User: What surface of the target does this binder cover, and what are the two chains? The target is an HTH luxR-type domain-containing protein from Erysipelotrichales, and the binder is a 94-residue minibinder.

Target sequence: MLRMIHCGKTVKQENQEHRRVDLCVEKLSGREWDIIGAIAYGMSNREIAEKMIFTEGTIRNYLSIILEKLQLRDRTQLAIWYLQSGAKLQPTY

Starting binder sequence: QSERYLREALKEIDKIVEAILFRRKKYKKDPALFDKRVERALAASDKALSSSEARARIRERIDGFRVIFEQPLDEDRLDRLIDAIKLEFIAANQ

Predicted complex (target, then binder):
């Protein structure tokens, strides 16, 4: 497999990690999906709290549970995952 | 001012949501703490609303958190209850 020189990490390795996270999405609620989307498109916790009429503390708690459910390390990894693959898995209503 | 009371009521609702979602084990060990959260939210909502009909609807919905807390967690049902409460507060302030 040819390695991507650009980031020092193979594209195949990143795709395998994202596929593993993709298998964890069954445990996400609709609210959690909405929060993930807001994070991925650059909203701060305060902005999300204002939009969804929650406290900022509540949004921080949701982020922590989302990261735990998806077994992701941080907000940045969550945003990258969502934009590269996770958005396609979001249920429609 | 009613907007201050509304903000306080919504804050108490958030504390109930946090108890159900993020601190469930703690509140299951001491259910009186959960009851206290519900009573605080009920009291705050009464101050935020002027209509007896709106108060009655909001109190019924806030009491509904007790059922969700007692049953196995159903996040979709919880989310619908949260949204219904927020919609009632928005409608009552228009």
């Amino acid at each position: 497999m040819l390695r991507m020189i650009h980031c020092g990490k193979t594209v195949k390795q990143e795709n395998q990690e994202h596929r593993r996270v993709d298998l964890c999405v069954e445990k996400l609620s609709g609210r959690e999906w909405d929060i993930i989307g807001a994070i991925a498109y650059g909203m701060s916790n305060r902005e999300i709290a204002e939009k969804m009429i929650f406290t900022e503390g509540t949004i921080r708690n949701y982020l922590s549970i989302i990261l735990e459910k998806l077994q992701l390390r941080d907000r940045t990894q969550l945003a990258i995952w969502y934009l590269q693959s996770g958005a396609k898995l979001q249920p429609t209503y | 001012q009613s907007e201050r009371y509304l903000r306080e009521a919504l804050k108490e609702i958030d504390k109930i949501v946090e108890a159900i979602l993020f601190r469930r084990k703690k509140y299951k060990k001491d259910p009186a703490l959960f009851d206290k959260r519900v009573e605080r939210a009920l009291a705050a909502s009464d101050k935020a609303l002027s209509s007896s009909e709106a108060r009655a609807r909001i109190r019924e919905r806030i009491d509904g958190f007790r059922v969700i807390f007692e049953q196995p967690l159903d996040e979709d049902r919880l989310d619908r209850l949260i949204d219904a409460i927020k919609l009632e507060f928005i409608a009552a302030n228009q």

Reply: The covered surface is a patch of helices joined by a loop. On the target, R31, E32, M52, T58, N61, Y62, I65 and K69 sit in helices, while S29, I53, F54 and T55 sit in loops. Domains of this family typically bind DNA in bacterial transcription regulators. Everything here, structures and effects on binding alike, is computed, and nothing has been measured.

The binder meets this patch with its first and fourth helices. On helix 1, L10 packs against target I53, D14 hydrogen-bonds to T55 and T58 and touches F54, E18 hydrogen-bonds to T58, L21 rests on Y62, and F22 fills a site formed by N61, Y62 and I65. On helix 4, D79 and D83 form salt bridges with R31, I82 packs against F54, and K86 hydrogen-bonds to the backbone of M52 and I53 while packing on I53. Binder E75 pairs with K69 but also lies near the like-charged E32.

User: Start with E18N, on helix 1. It swaps a charged side chain for a shorter, neutral one that can still hydrogen-bond. How does that variant compare with the parent sequence?

Reply: E18N is predicted to bind more tightly, so N18 joins the parent sequence. E18 hydrogen-bonds to target T58 alone; N18 keeps that bond and adds one to N61. The likely benefit is that a neutral amide suits two polar neighbours at once. One contact is given up nearby, where binder D14 no longer packs on F54.

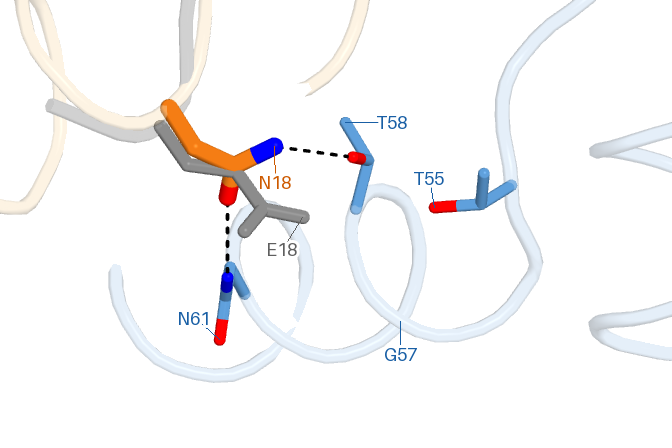
E18N in close-up, with the old side chain in gray, the new one in orange and target residues T55, G57, T58 and N61 in blue. Throughout, dashed lines are the polar contacts of just the one model drawn; the text follows the consensus of the predictions, so the two can differ.

User: With N18 in place, what does L21E do? L21 is the helix 1 leucine that faces Y62.

Reply: Predicted binding is far weaker with L21E, and the parent sequence keeps L21. The leucine offers Y62 a greasy surface to pack on. For the glutamate variant, the model finds no placement it can trust, so there are no new contacts to read. A plausible reason is that a negative charge is a poor substitute for a hydrophobic side chain against the tyrosine ring.

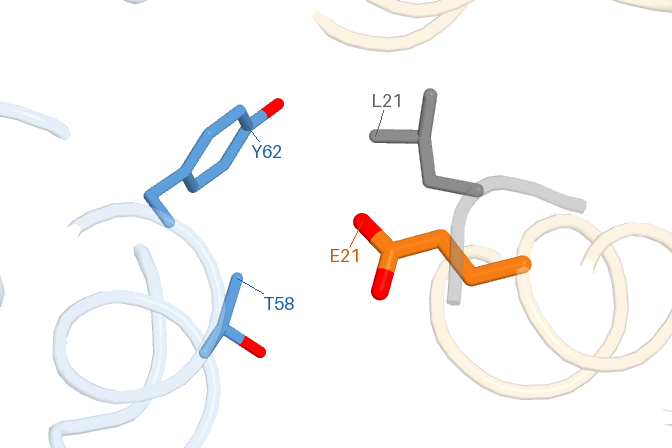
L21E laid onto the earlier design's pose, beside target residues T58 and Y62.

User: Next to it is F22, which sits among N61, Y62 and I65. What about F22H, which keeps a ring but makes it smaller and more polar?

Reply: F22H underperforms the parent sequence in silico by a wide margin, so F22 stays. The phenylalanine packs on all three target residues, and the histidine variant has no reliably predicted interface to set against that. The inference is that this site wants a hydrophobic ring, and that a polar one gives up too much.

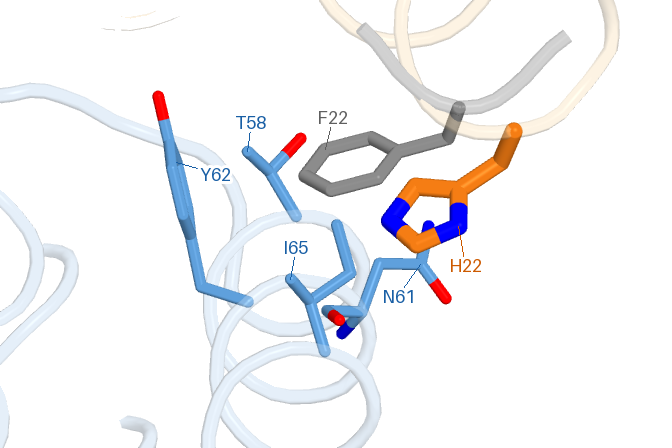
The F22H replacement near target residues T58, N61, Y62 and I65.

User: Moving to helix 4, D83 forms a salt bridge with target R31. Does D83S, small and polar but uncharged, hold up?

Reply: It is expected to be a much weaker binder, and D83 is retained. The aspartate's contact is its salt bridge with R31. Serine has no charge to offer the arginine, which probably accounts for much of the drop, although the variant's own interface is too uncertain to show what S83 would do instead.

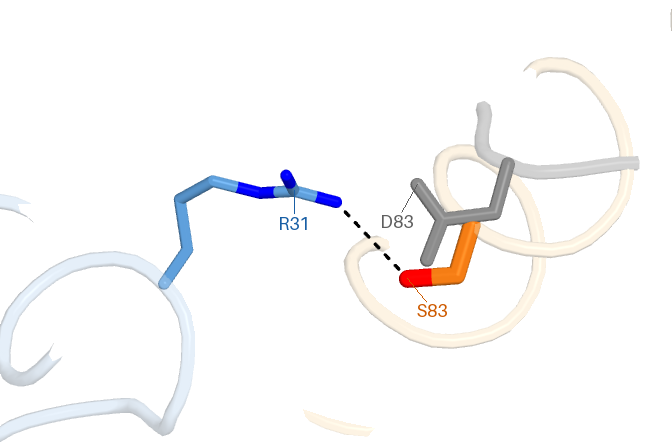
D83S in close-up, with target residue R31.

User: What about D14T on helix 1? D14 hydrogen-bonds to T55, including its backbone, and to T58. Threonine can hydrogen-bond too.

Reply: Predicted affinity decreases sharply with D14T, so the parent sequence is unchanged. D14 also packs on T55, which makes it a well-connected residue. No dependable arrangement emerges for T14, so the loss can't be traced bond by bond. Threonine's hydroxyl is uncharged and offers less hydrogen-bonding capacity than a carboxylate, and that may be why it can't stand in here.

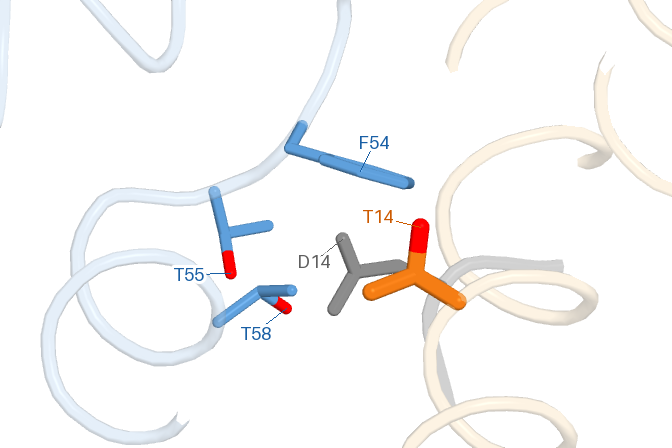
D14T with target residues F54, T55 and T58.

User: D79 is the other helix 4 aspartate that reaches R31. What happens when D79G removes its side chain?

Reply: D79G is predicted to bind far more weakly, and D79 stays. In the parent sequence, D79 both packs on R31 and forms a salt bridge with it. Glycine can do neither through a side chain, a likely cause of the loss. The model gives no trustworthy view of how the rest of the interface responds.

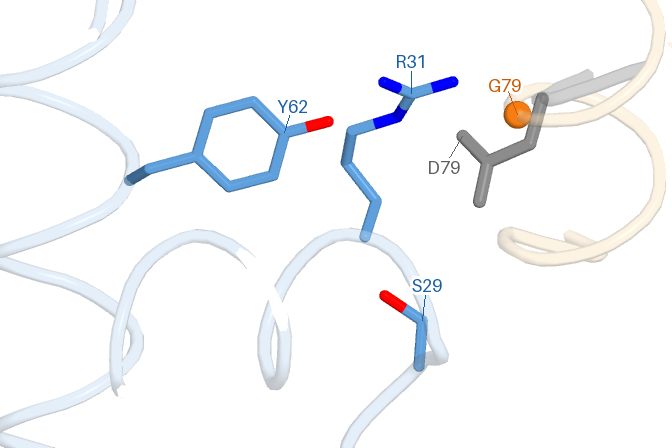
D79G, shown with target residues S29, R31 and Y62.

User: Back to F22. F22Y keeps the benzene ring and adds just a hydroxyl. Is that a gentler change?

Reply: Not according to the prediction: F22Y is expected to be a far weaker binder than the parent sequence, which keeps F22. The original ring packs on N61, Y62 and I65, and no convincing pose is found for the tyrosine. Since the ring itself is preserved, the added polar group is the natural suspect, perhaps because it has no comfortable place beside these residues.

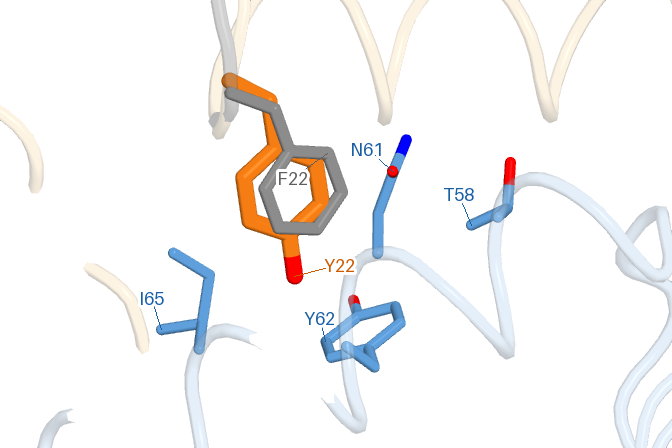
F22Y in close-up, with target residues T58, N61, Y62 and I65.

User: And F22N, which drops the ring and puts an amide beside N61?

Reply: Predicted binding is much weaker again, and F22 remains. Whatever an amide might offer N61, the model doesn't produce a credible interface that shows it. Asparagine is small and polar, so it probably can't replace the hydrophobic packing that phenylalanine gives against Y62 and I65.

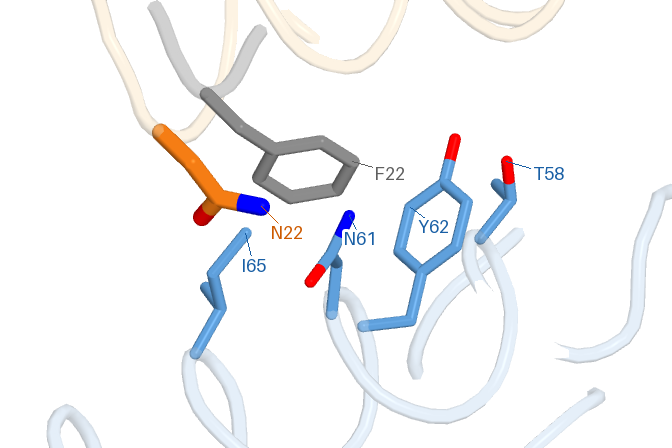
The F22N replacement beside target residues T58, N61, Y62 and I65.

User: At D14, what does a hydrophobic side chain do? D14V is close in size to the threonine variant but has no hydroxyl.

Reply: D14V underperforms in silico, again by a large margin, so D14 is kept. Valine's side chain can't hydrogen-bond, whereas D14 bonds to T55, to the T55 backbone and to T58. Losing that polar capacity is a reasonable explanation, though the binding arrangement of this variant is itself unresolved.

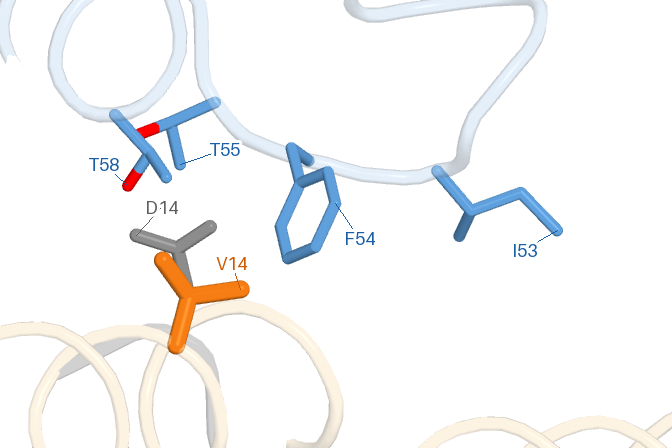
D14V laid onto the earlier design's pose, with target residues I53, F54, T55 and T58.

User: K86 is near the end of the helix 4 contact, bonded to the backbone of M52 and I53. How does K86N fare?

Reply: K86N is predicted to bind far more weakly, and K86 stays in the parent sequence. Here the new contacts are visible. N86 still packs on I53 but loses the hydrogen bonds to the backbone of M52 and I53. Elsewhere, binder V17 gains packing on F54 and I82 gains packing on R31, yet these don't rescue the prediction. Asparagine is shorter than lysine and uncharged, which may be why the backbone bonds disappear.

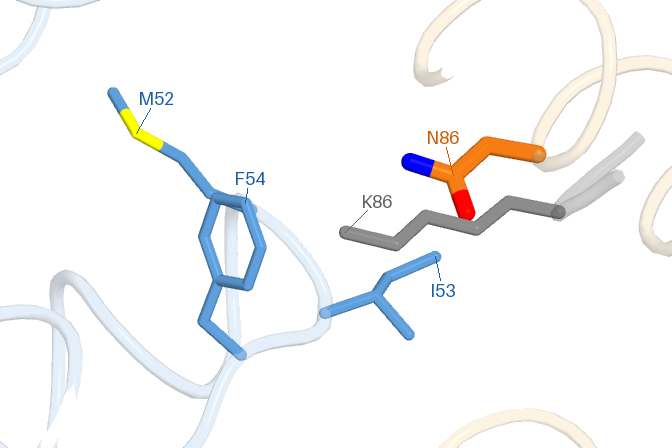
K86N with target residues M52, I53 and F54.

User: What about E75H on helix 4? E75 packs on S29 and has a salt bridge with K69, but it also sits close to E32.

Reply: Predicted affinity increases with E75H, so the parent sequence now carries both N18 and H75. The histidine keeps the packing on S29 and gives up the salt bridge with K69. It also removes a negative charge from beside E32. Relief of that repulsion may outweigh the lost salt bridge, though the contacts alone can't prove the balance.

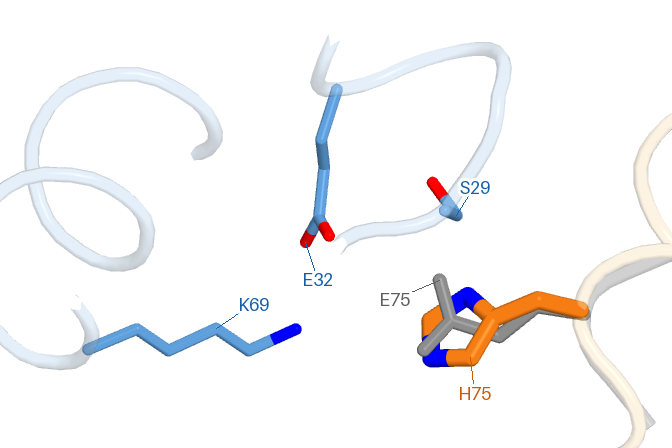
E75H in close-up, with target residues S29, E32 and K69.

User: In this new parent sequence, D14 packs on F54 as well as T55. Could D14H use an aromatic ring there and still hydrogen-bond?

Reply: The prediction says it is a far weaker binder, and D14 is carried on. D14 combines packing on F54 and T55 with hydrogen bonds to T55, its backbone and T58. The histidine variant yields no pose firm enough to compare. It is bulkier than aspartate and lacks the negative charge, so either difference could contribute.

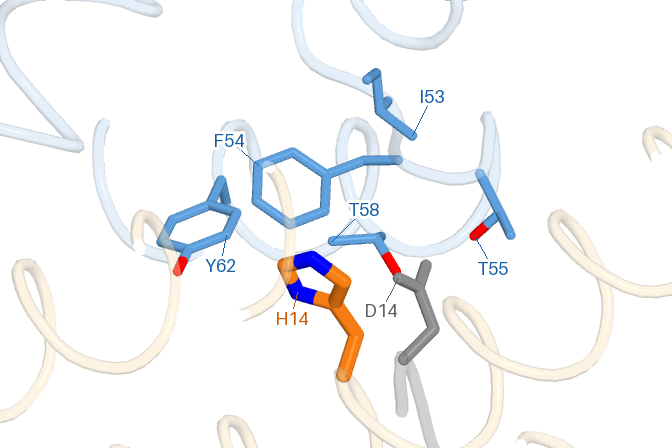
D14H near target residues I53, F54, T55, T58 and Y62.

User: N18 now bonds to T58 and N61. What if N18R puts a long, positively charged side chain there?

Reply: Predicted binding is far weaker, so N18 holds its place. R18 packs on T58 but makes neither of the hydrogen bonds that N18 makes to T58 and N61. Arginine is well able to hydrogen-bond in general, so its size and charge may simply suit this spot poorly.

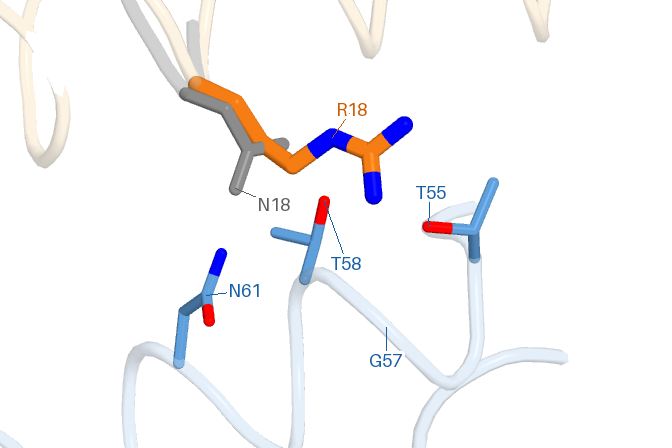
N18R with target residues T55, G57, T58 and N61.

User: D83E keeps the negative charge facing R31 and only lengthens the side chain. Does the variant match the parent sequence?

Reply: It doesn't: D83E is expected to bind much more weakly, and D83 is kept. E83 preserves the salt bridge with R31, so the contact at this position doesn't explain the drop. The differences lie elsewhere. D79 gains a hydrogen bond to the backbone of R31, while D14 loses its bond to the backbone of T55 and K86 loses its bond to the backbone of I53. The longer side chain may disturb how the two helices sit, but that is only an inference.

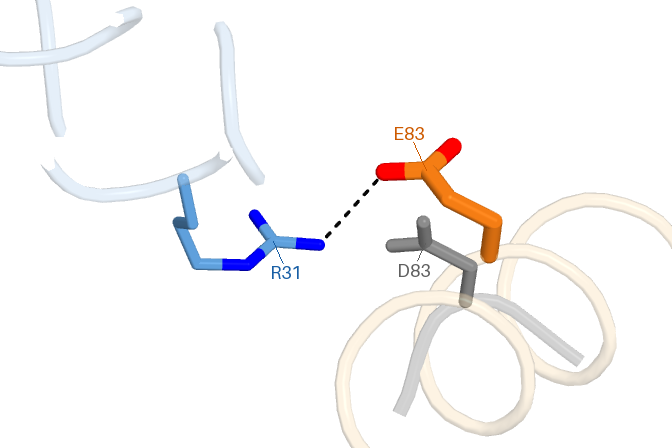
D83E in close-up, with target residue R31.

User: For D79, what about D79S? Unlike glycine, serine can still reach for R31 with a polar group.

Reply: D79S does reach R31, through a hydrogen bond, yet it is predicted to bind far more weakly than the parent sequence, and D79 remains. The packing and salt bridge that D79 makes with R31 are both gone. Binder K86 also ends up close to R31, placing two positive charges near each other. A neutral hydroxyl probably can't balance the arginine's charge as aspartate does.

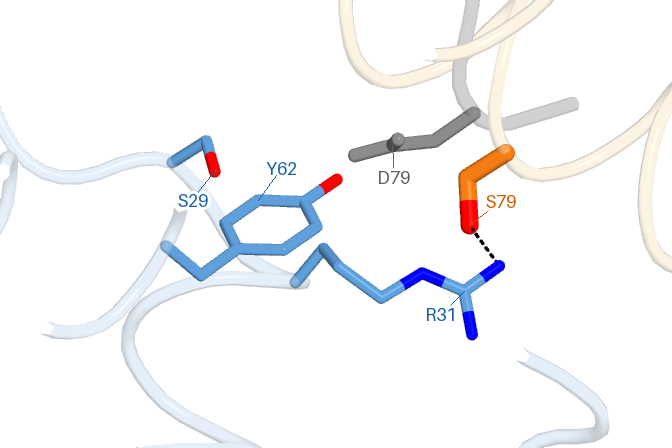
D79S, shown with target residues S29, R31 and Y62.

User: L10 on helix 1 packs on I53. What does L10M do, given that methionine is also hydrophobic but more flexible?

Reply: L10M is predicted to be a weaker binder, a plain loss, and L10 is retained. M10 still packs on I53, so the direct contact survives. The visible changes are at K86, which loses its hydrogen bond to the backbone of I53 and comes close to the like-charged R31. Those shifts may explain the loss, but how the methionine would cause them isn't clear.

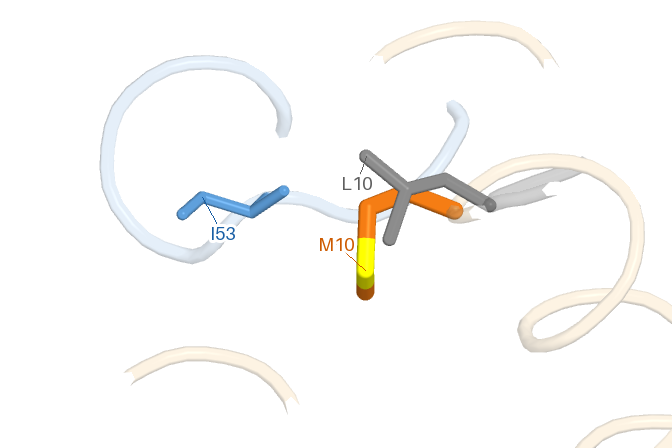
L10M beside target residue I53.

User: And L10F, with a larger, aromatic hydrophobic side chain at the same position?

Reply: L10F roughly ties with the parent sequence in predicted binding. With no gain to carry forward, L10 stays. Both side chains pack on I53, which fits the similar result: a hydrophobic ring appears to serve about as well as leucine here.

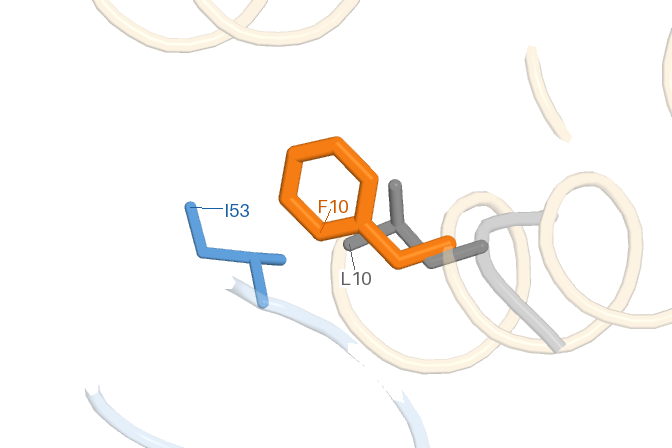
L10F in close-up, with target residue I53.

User: What about K86R? It keeps the positive charge of K86, which bonds to the backbone of M52 and I53.

Reply: K86R is predicted to bind far more weakly, and K86 is kept. R86 still packs on I53 but loses the hydrogen bonds to the backbone of M52 and I53. Since the charge is preserved, charge alone evidently isn't enough in the model; the arginine's different size and shape may be what costs it those bonds.

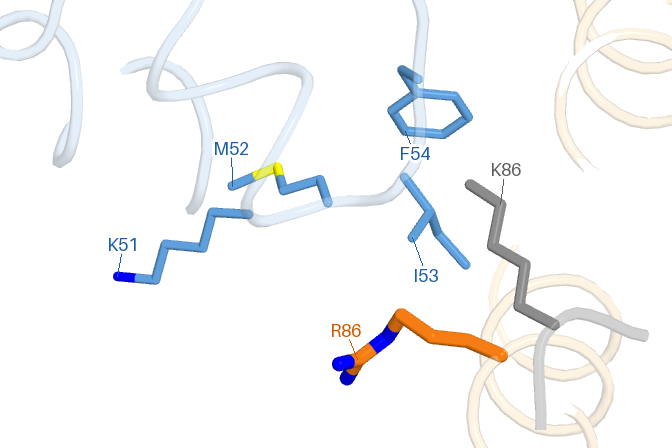
K86R with target residues K51, M52, I53 and F54.

User: Which sequence is the best overall, and how does it compare with the starting one?

Reply: The best is the parent sequence carrying E18N/E75H, and its predicted binding is far stronger than that of the starting design. Its modelled interface is confident. N18 bonds to T58 and N61, H75 packs on S29, and the other main contacts of the starting design are largely preserved.

Final binder sequence: QSERYLREALKEIDKIVNAILFRRKKYKKDPALFDKRVERALAASDKALSSSEARARIRERIDGFRVIFEQPLDHDRLDRLIDAIKLEFIAANQ

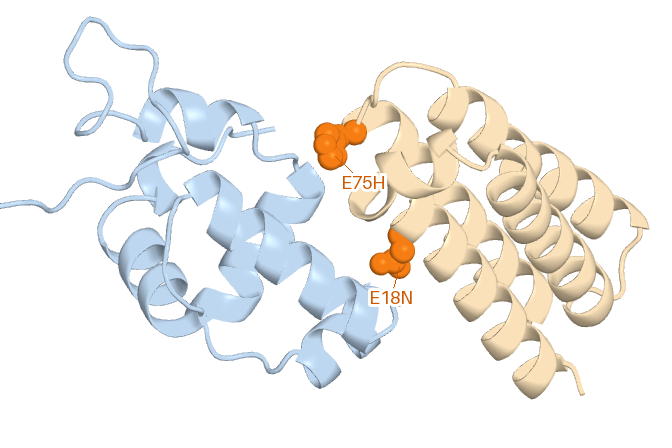
The whole final complex, with the target in pale blue, the binder in pale orange and the side chains that differ from the start as orange spheres.

User: So what does this target want from a binder?

Reply: The predictions favor matching each part of the patch with its own chemistry. Around R31, they favor aspartate at both 79 and 83. Losing the charge at either position is costly, and at 83 even glutamate falls well short despite keeping its salt bridge, so a negative charge is not sufficient by itself.

Facing T55 and T58, position 14 favors aspartate; threonine, valine and histidine all fare far worse. Position 18 favors a small, neutral side chain that can bond to both T58 and N61. Asparagine improves on glutamate there, while arginine is much poorer.

Against N61, Y62 and I65, position 22 favors phenylalanine, with no polar group added to the ring. Leucine at 21 suits Y62, and a charge there is best avoided. Position 10 needs a hydrophobic side chain against I53: leucine and phenylalanine look equivalent, while methionine is somewhat poorer for reasons the contacts only partly show.

At 86, lysine is favored for its bonds to the backbone of M52 and I53, which neither asparagine nor arginine reproduces. Near E32, the predictions favor histidine over glutamate at 75, consistent with avoiding like charges even at the price of a salt bridge with K69. I82, which packs on F54, is never varied, so its importance remains untested. Many of the weaker variants also lack a reliable modelled pose, so the reasons given for them are more tentative than the predicted losses themselves.